# Mutational analysis of a nanobody against a Pseudomonas cytoskeletal protein

The surface covered by this nanobody (VHH) spanned several short strands and neighbouring loops of a polymer-forming cytoskeletal protein from Pseudomonas, possibly a single domain of it. The surface mixed charged, polar and hydrophobic side chains.

Target sequence: MKKLFAALLALLPLTSHADTTIVTGNSSVTINGKTYHGRNVSVSGNGNVVVDGVRQEGSLVGPITVVVNGDANSISTQSGDVRVQGGAKKVKTMSGDVHVAGNILGDVSTMSGDITAQVIKGGAHSETGDIGKGF

Starting nanobody: QVQLQESGGGLVQAGGSLRLSCAASGTIFSDNIMGWYRQAPGKEREFVAAIGSGGGTVYADSVKGRFTISRDNAKNTVYLQMNSLKPEDTAVYYCAVLDLFTPRPSGAGYWGQGTQVTVSS

Backbone model:
């Protein structure tokens, strides 16, 4: 309901590493414009991208935007925003927004991030975020 | 695994302030979400605030603007600065490690033993 996307991001102090985000599944994952191929793609708390246990070059700083180029299995994000072009099985977020174009087959949980999908078939839990349809 | 020890609770008059600390031991503090929950007598445990591995924060609406969560990864410690306290803030405050990948009914994987905060009117 409401509102407020003027709920503007709580702007973080001068520098921060990206908060942790982990995506599993068989689809490629684009993070801040770079595409990774693997079954487990994550950004760790120090900003490193790790694909199937292998650290990639570089380190991300600040907000991240993640696109899953198909279905995801599980999505867990602290503050990075995630868009899934297919469906997902499980979604958890702290404050990042997750938009799933298809259905979510299992449980969803958020603290303040919004989770949207066509149909959420599992249980839904939210501390303060919105969970529901959003397209 | 992680062990959590809260401190800093006590009795304070309405309008006052307290700062809670939570010392964590264990190997994975810097990658986890840390949080504070509270439980008043006769009520369910409720979310207060959380802070992500890179410093992003989330607050329950009832405390937003009055409470500030922070973390010091070098000291493995998370803090909750509570200002403008109200009698309805009276509760046992629990520090928690929030693991987004572990199934759980309560949302948190590991809890401290809690510290009492009492706000008198």

Structures and outcomes were computed, not measured, with each effect inferred from a predicted interface. Residues are numbered sequentially along each chain, not by an antibody scheme. All mutations were in the binder, and each variant was built on and compared with the best design so far, called the reference.

## 1. G52->M and F101->T

The first variant combined G52->M in CDR2 with F101->T in CDR3. The starting design had no reliable placement, so neither original residue had assignable contacts. The modelled interface deteriorated. The variant also lacked a dependable pose, leaving no structural explanation, and the starting design remained the reference.

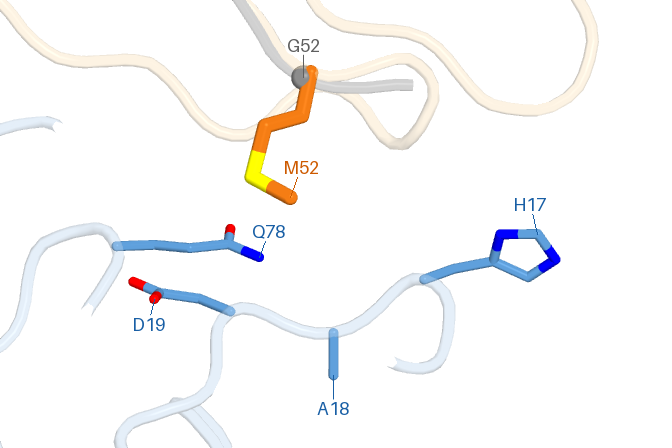
G52->M is superposed near target H17, A18, D19 and Q78, with the old side chain gray, the new one orange and target residues blue. In every panel, a dashed line is a polar contact in that particular model; the text goes by what most predictions agree on, which may be fewer bonds.

## 2. I33->P and G52->S

Still without known contacts, the binder received I33->P in CDR1 and G52->S in CDR2. The modelled interface improved, and this variant became the reference. Both new residues rested against target Q78 and M94, and S52 hydrogen-bonded to target D19. A small hydroxyl side chain plausibly suited this partly polar patch, although proline may also have contributed.

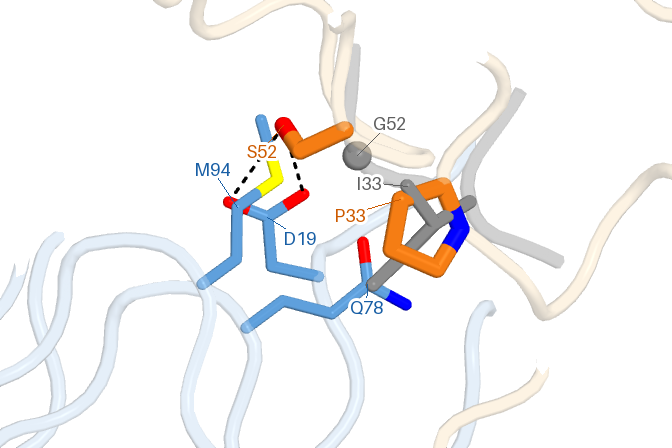
I33->P and G52->S are shown with target D19, Q78 and M94.

## 3. G54->D and P105->F

G54->D altered a CDR2 glycine whose backbone hydrogen-bonded to target D19, while P105->F replaced a CDR3 proline grazing target D107 and H125. The modelled interface deteriorated, and the pair was dropped. No reliable pose remained. Aspartate may have been repelled by D19, or phenylalanine may have disturbed the loop.

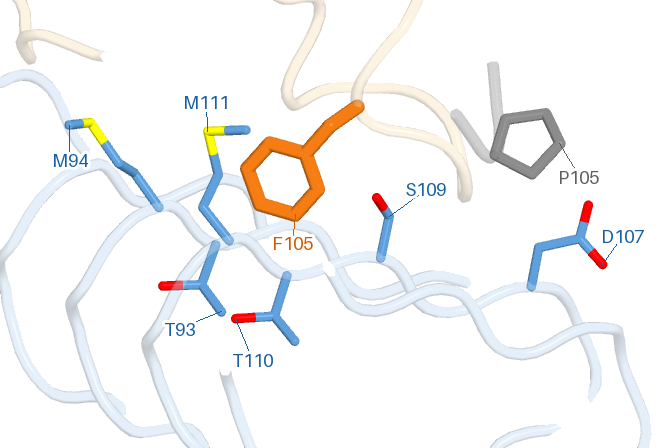
P105->F is superposed near target M94, D107, S109 and M111.

## 4. G56->I and R104->M

Before G56->I and R104->M, the CDR2 glycine lightly touched target M94 and the CDR3 arginine brushed target K92. The pair improved the modelled interface and was carried forward. I56 made light contact with target D19, S79, M94 and S95, whereas M104 had no consistent partner. Broader coverage by isoleucine could have helped, as could removing a positive charge near K92.

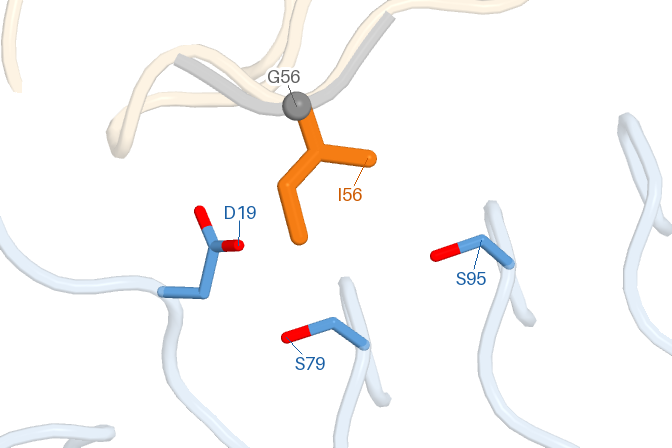
G56->I is shown with target D19, S79 and S95.

## 5. L98->E and M104->R

In CDR3, L98->E replaced a leucine lying against target M111, and M104->R changed a residue without steady contacts. A large deterioration of the modelled interface followed, leaving the reference unchanged. The variant could not be placed reliably. Losing the hydrophobic contact may have been costly in this setting, but the returning arginine confounded that reading.

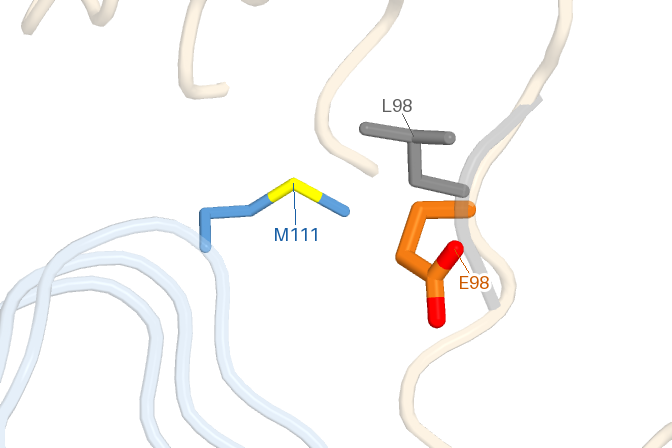
L98->E is superposed near target M111.

## 6. S52->H and G54->R

S52->H and G54->R both enlarged CDR2 residues. S52 had hydrogen-bonded to target D19 and contacted Q78 and M94, while the G54 backbone bonded to target H17 and D19. The modelled interface deteriorated sharply, and neither mutation was kept. No credible pose emerged, perhaps because this closely fitted loop had little room for bulk.

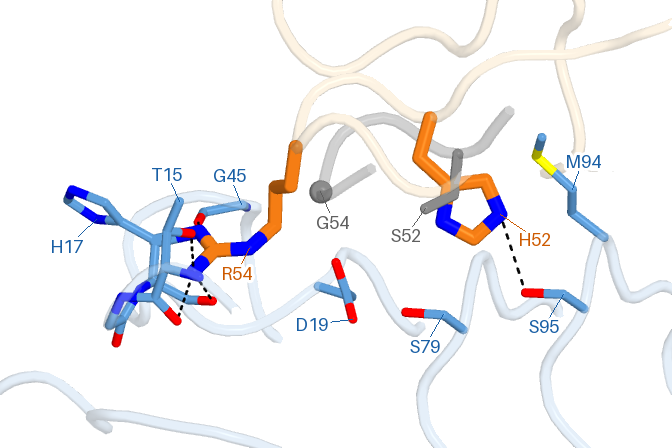
S52->H and G54->R are shown with target H17, D19, S79 and M94.

## 7. S30->D and D31->I

S30->D and D31->I changed CDR1, where S30 lay against target H17 and D31 skimmed H17 and Q78. The modelled interface was essentially unchanged, so the reference stood. D30 retained the H17 contact, the I31 backbone hydrogen-bonded to Q78, and binder A50 reached target M111. These additions brought no evident net benefit.

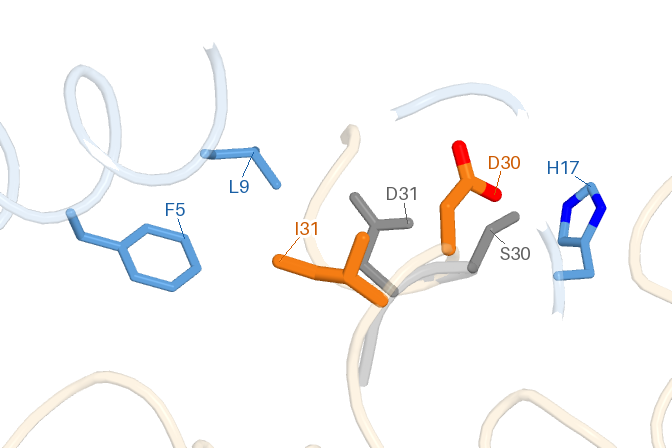
S30->D and D31->I are superposed near target F5, L9 and H17.

## 8. P33->I and L98->E

P33->I restored the original CDR1 residue, and L98->E placed an acid in CDR3. In the reference, P33 contacted target Q78 and L98 contacted target M111. The modelled interface improved greatly, making this the new reference.

The pose shifted: I33 settled against target M94 and M111, and E98 formed a salt bridge with target K92. Binder S52 switched its hydrogen bond from D19 to Q78, Y37 and A50 gained contacts with target E127 and M111 respectively, and S30 left H17. Since L98->E had fared poorly in variant 5, its value apparently depended on context. Isoleucine may have taken over the hydrophobic role, freeing position 98 to pair with lysine.

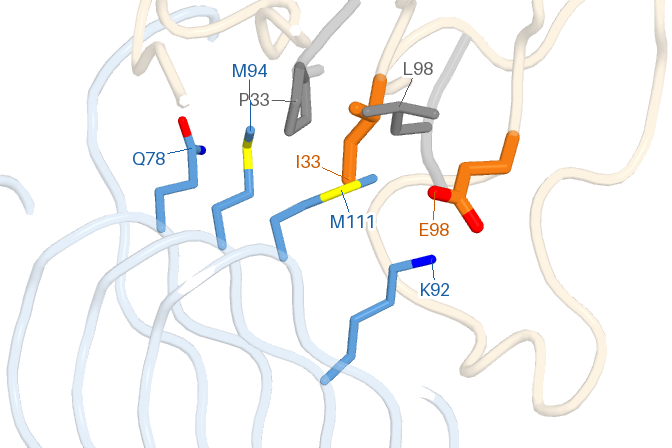
P33->I and L98->E are shown with target Q78, K92, M94 and M111.

## 9. F29->D and A108->P

F29->D in CDR1 and A108->P in CDR3 replaced residues with no persistent target contact. Together they improved the modelled interface, and both were retained. D29 stayed out of contact and P108 only grazed target E127, but binder N73 gained a hydrogen bond to target H17, and P103 met target V91. The effect was probably indirect, perhaps through loop shape.

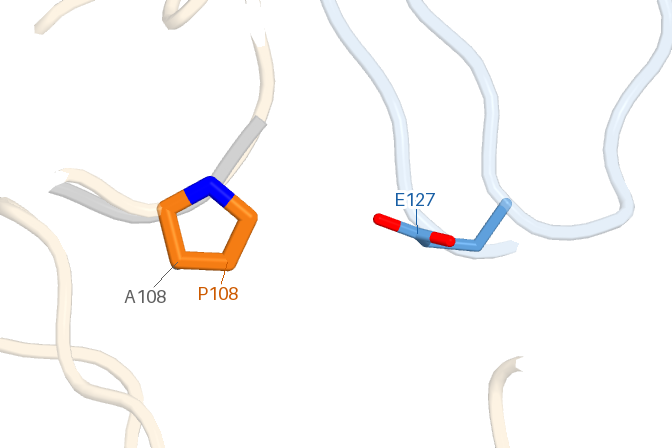
A108->P is shown with target E127.

## 10. I33->V and S52->G

I33->V shortened a side chain lying on target M94 and M111, and S52->G removed one that hydrogen-bonded to Q78 and contacted M94. The modelled interface deteriorated markedly, and the reference was kept. V33 still reached both methionines, but G52 only brushed its partners. Binder F47 lost target M111 and T128, and F101 lost target S76. The missing hydroxyl and reduced bulk probably loosened the fit.

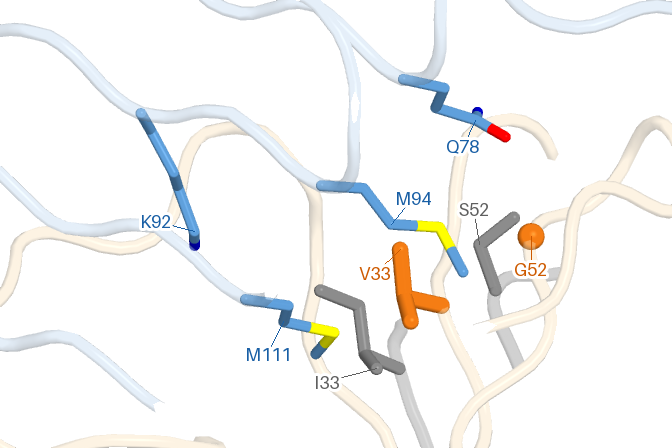
I33->V and S52->G are shown with target Q78, K92, M94 and M111.

## 11. S52->R and F101->V

S52->R lengthened the residue bonded to target Q78, while F101->V removed a ring resting on target I22 and S76. This variant was set aside after a steep deterioration of the modelled interface. It had no dependable pose. Arginine may have crowded the site, and valine may have been too short to replace the ring.

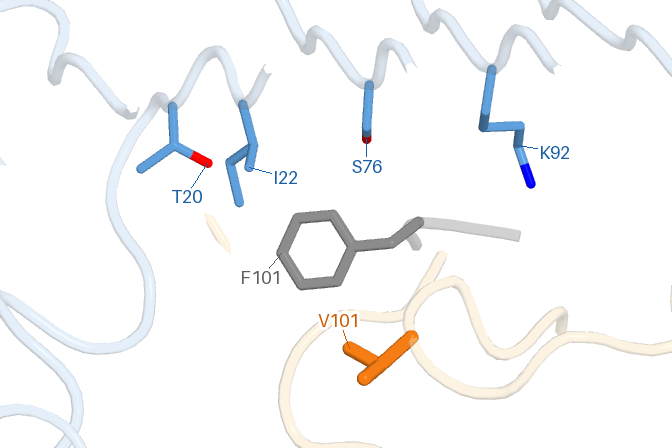
F101->V is superposed near target T20, I22, S76 and K92.

## 12. S53->T and I56->G

In CDR2, S53->T altered a residue just reaching target H17, and I56->G removed a side chain now seated against target D19, Q78, S79 and M94. The modelled interface deteriorated substantially, so neither was adopted. T53 and G56 made only glancing contacts, and the hydrogen bonds from binder S52 and N73 disappeared. Together with variant 4, this suggested that isoleucine supported CDR2, though neither comparison isolated it.

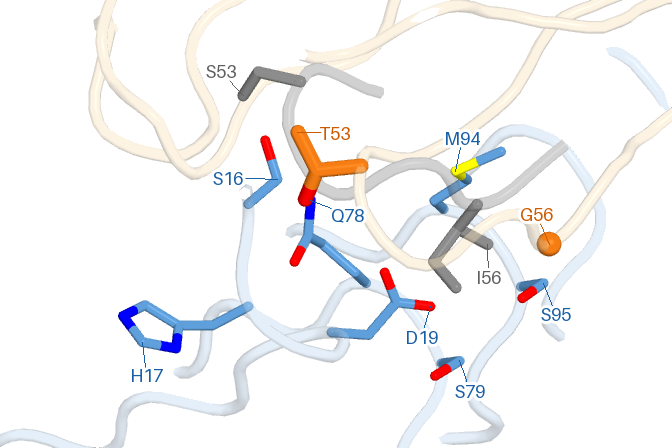
S53->T and I56->G are shown with target H17, D19, Q78, S79 and M94.

## 13. I33->D and P103->H

I33->D put a charge where isoleucine met target M94 and M111. P103->H replaced a CDR3 proline nestled among target K90, V91, K92, D107 and V108. The modelled interface deteriorated severely, and the reference held. No trustworthy pose was found. Aspartate would poorly complement two methionines, and histidine may not have fitted the proline's niche.

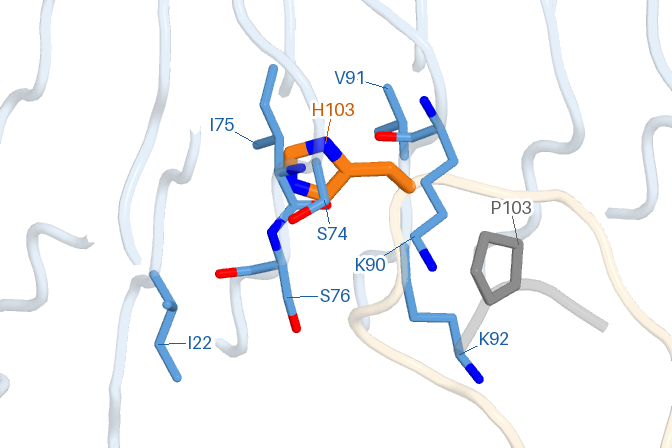
P103->H is superposed near target S76, K90, V91 and K92.

## 14. S30->T and G54->L

S30->T and G54->L enlarged residues with faint contacts, S30 to target H17 and G54 to H17, A18, D19 and Q78. Deterioration of the modelled interface was large, and both were discarded. T30 had no steady partner. L54 pressed against A18 and Q78, but binder I56 lost D19 and N73 lost H17. As in variants 3 and 6, a side chain at position 54 may have displaced the loop.

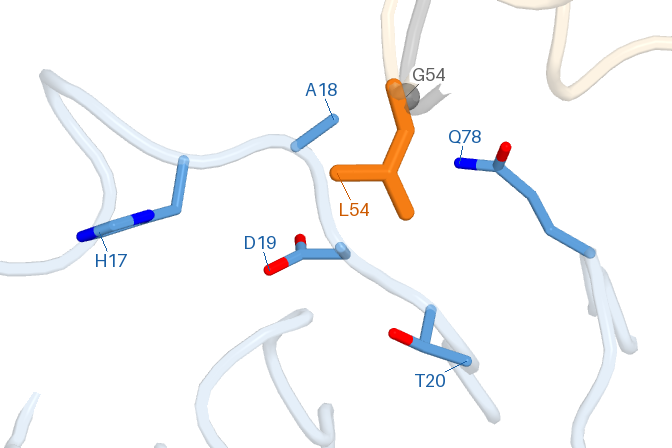
G54->L is shown with target H17, A18, D19, T20 and Q78.

## 15. P103->W and P108->H

P103->W and P108->H replaced two CDR3 prolines, one engaging target K90 to K92, D107 and V108, the other skimming target E127. The modelled interface deteriorated considerably, leaving the reference in place. W103 kept K90 to K92 but lost D107 and V108, while H108 had no stable contact. Binder S52 switched back to D19 and F47 left M111, suggesting that bulk or lost rigidity had repositioned the binder.

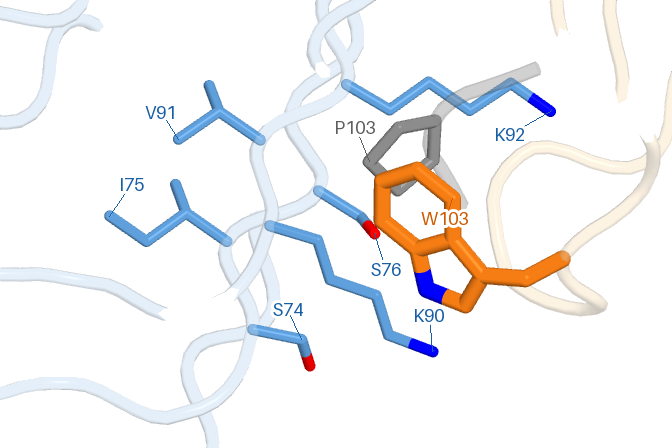
P103->W is superposed near target S76, K90, V91 and K92.

## 16. V58->A and P108->D

V58->A trimmed a CDR2 residue lying against target M94, M111 and S112, and P108->D replaced the proline beside target E127. The pair caused a large deterioration of the modelled interface and was not retained. A58 only brushed those partners, and D108 had no steady contact. Binder T102 lost its backbone bond to target K92, and P103 lost V91 and K92. Reduced methionine coverage, a looser CDR3 or repulsion from E127 could each have contributed.

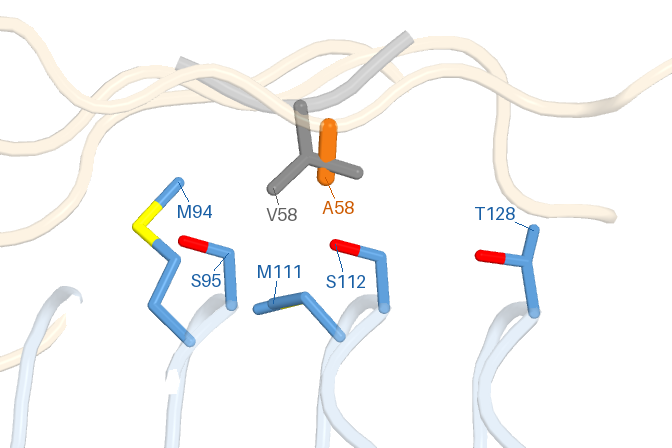
V58->A is shown with target M94, S95, M111, S112 and T128.

## 17. F101->Q and P103->F

F101->Q removed the ring on target I22 and S76, while P103->F enlarged the proline beside target K90 to K92, D107 and V108. The modelled interface deteriorated greatly, and the reference was unchanged. Q101 had no lasting contact. F103 kept K90 to K92 but exchanged D107 and V108 for S74 and I75, and binder F47 lost M111 and T128. The relocated ring apparently could not replace the original packing.

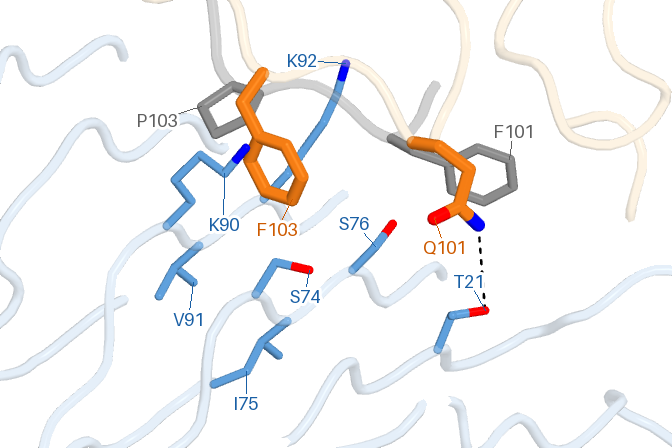
F101->Q and P103->F are shown with target S74, I75, S76, K90, V91 and K92.

## What the predictions favored

Variant 9 was the best design overall, with a confident modelled interface far better than the start. It carried F29->D, G52->S, G56->I, L98->E, R104->M and A108->P.

Final nanobody: QVQLQESGGGLVQAGGSLRLSCAASGTIDSDNIMGWYRQAPGKEREFVAAISSGGITVYADSVKGRFTISRDNAKNTVYLQMNSLKPEDTAVYYCAVEDLFTPMPSGPGYWGQGTQVTVSS

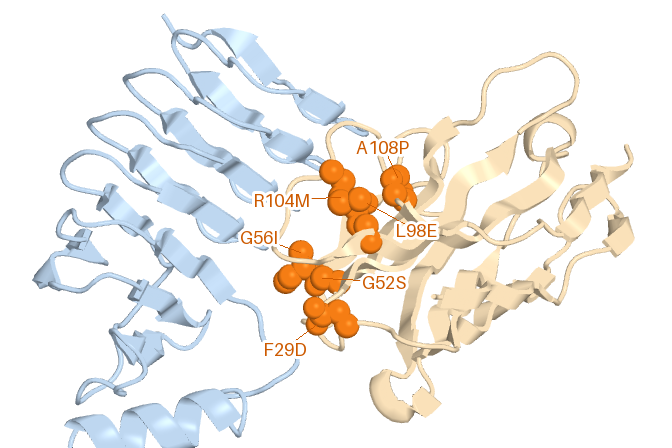
The final complex shows the target in pale blue, the binder in pale orange and side chains differing from the start as orange spheres.

Because mutations came in pairs, individual preferences remained inferences. The predictions favored hydrophobic cover over target M94 and M111, supplied by binder I33, F47, I56 and V58. Target K92 was suited by an acid at binder position 98, when accompanied by I33, and by backbone hydrogen bonds from D99 and T102. Target Q78 was matched by a small hydroxyl side chain at position 52, while framework Y37 and N73 hydrogen-bonded to target E127 and H17.

In CDR3, the predictions favored an aromatic ring at 101 against target I22 and S76, a compact proline at 103 and, less certainly, prolines at 105 and 108. They argued against bulk at 52 or 103, replacing glycine at 54, charge at 33, and smaller side chains at 33, 56, 58 or 101.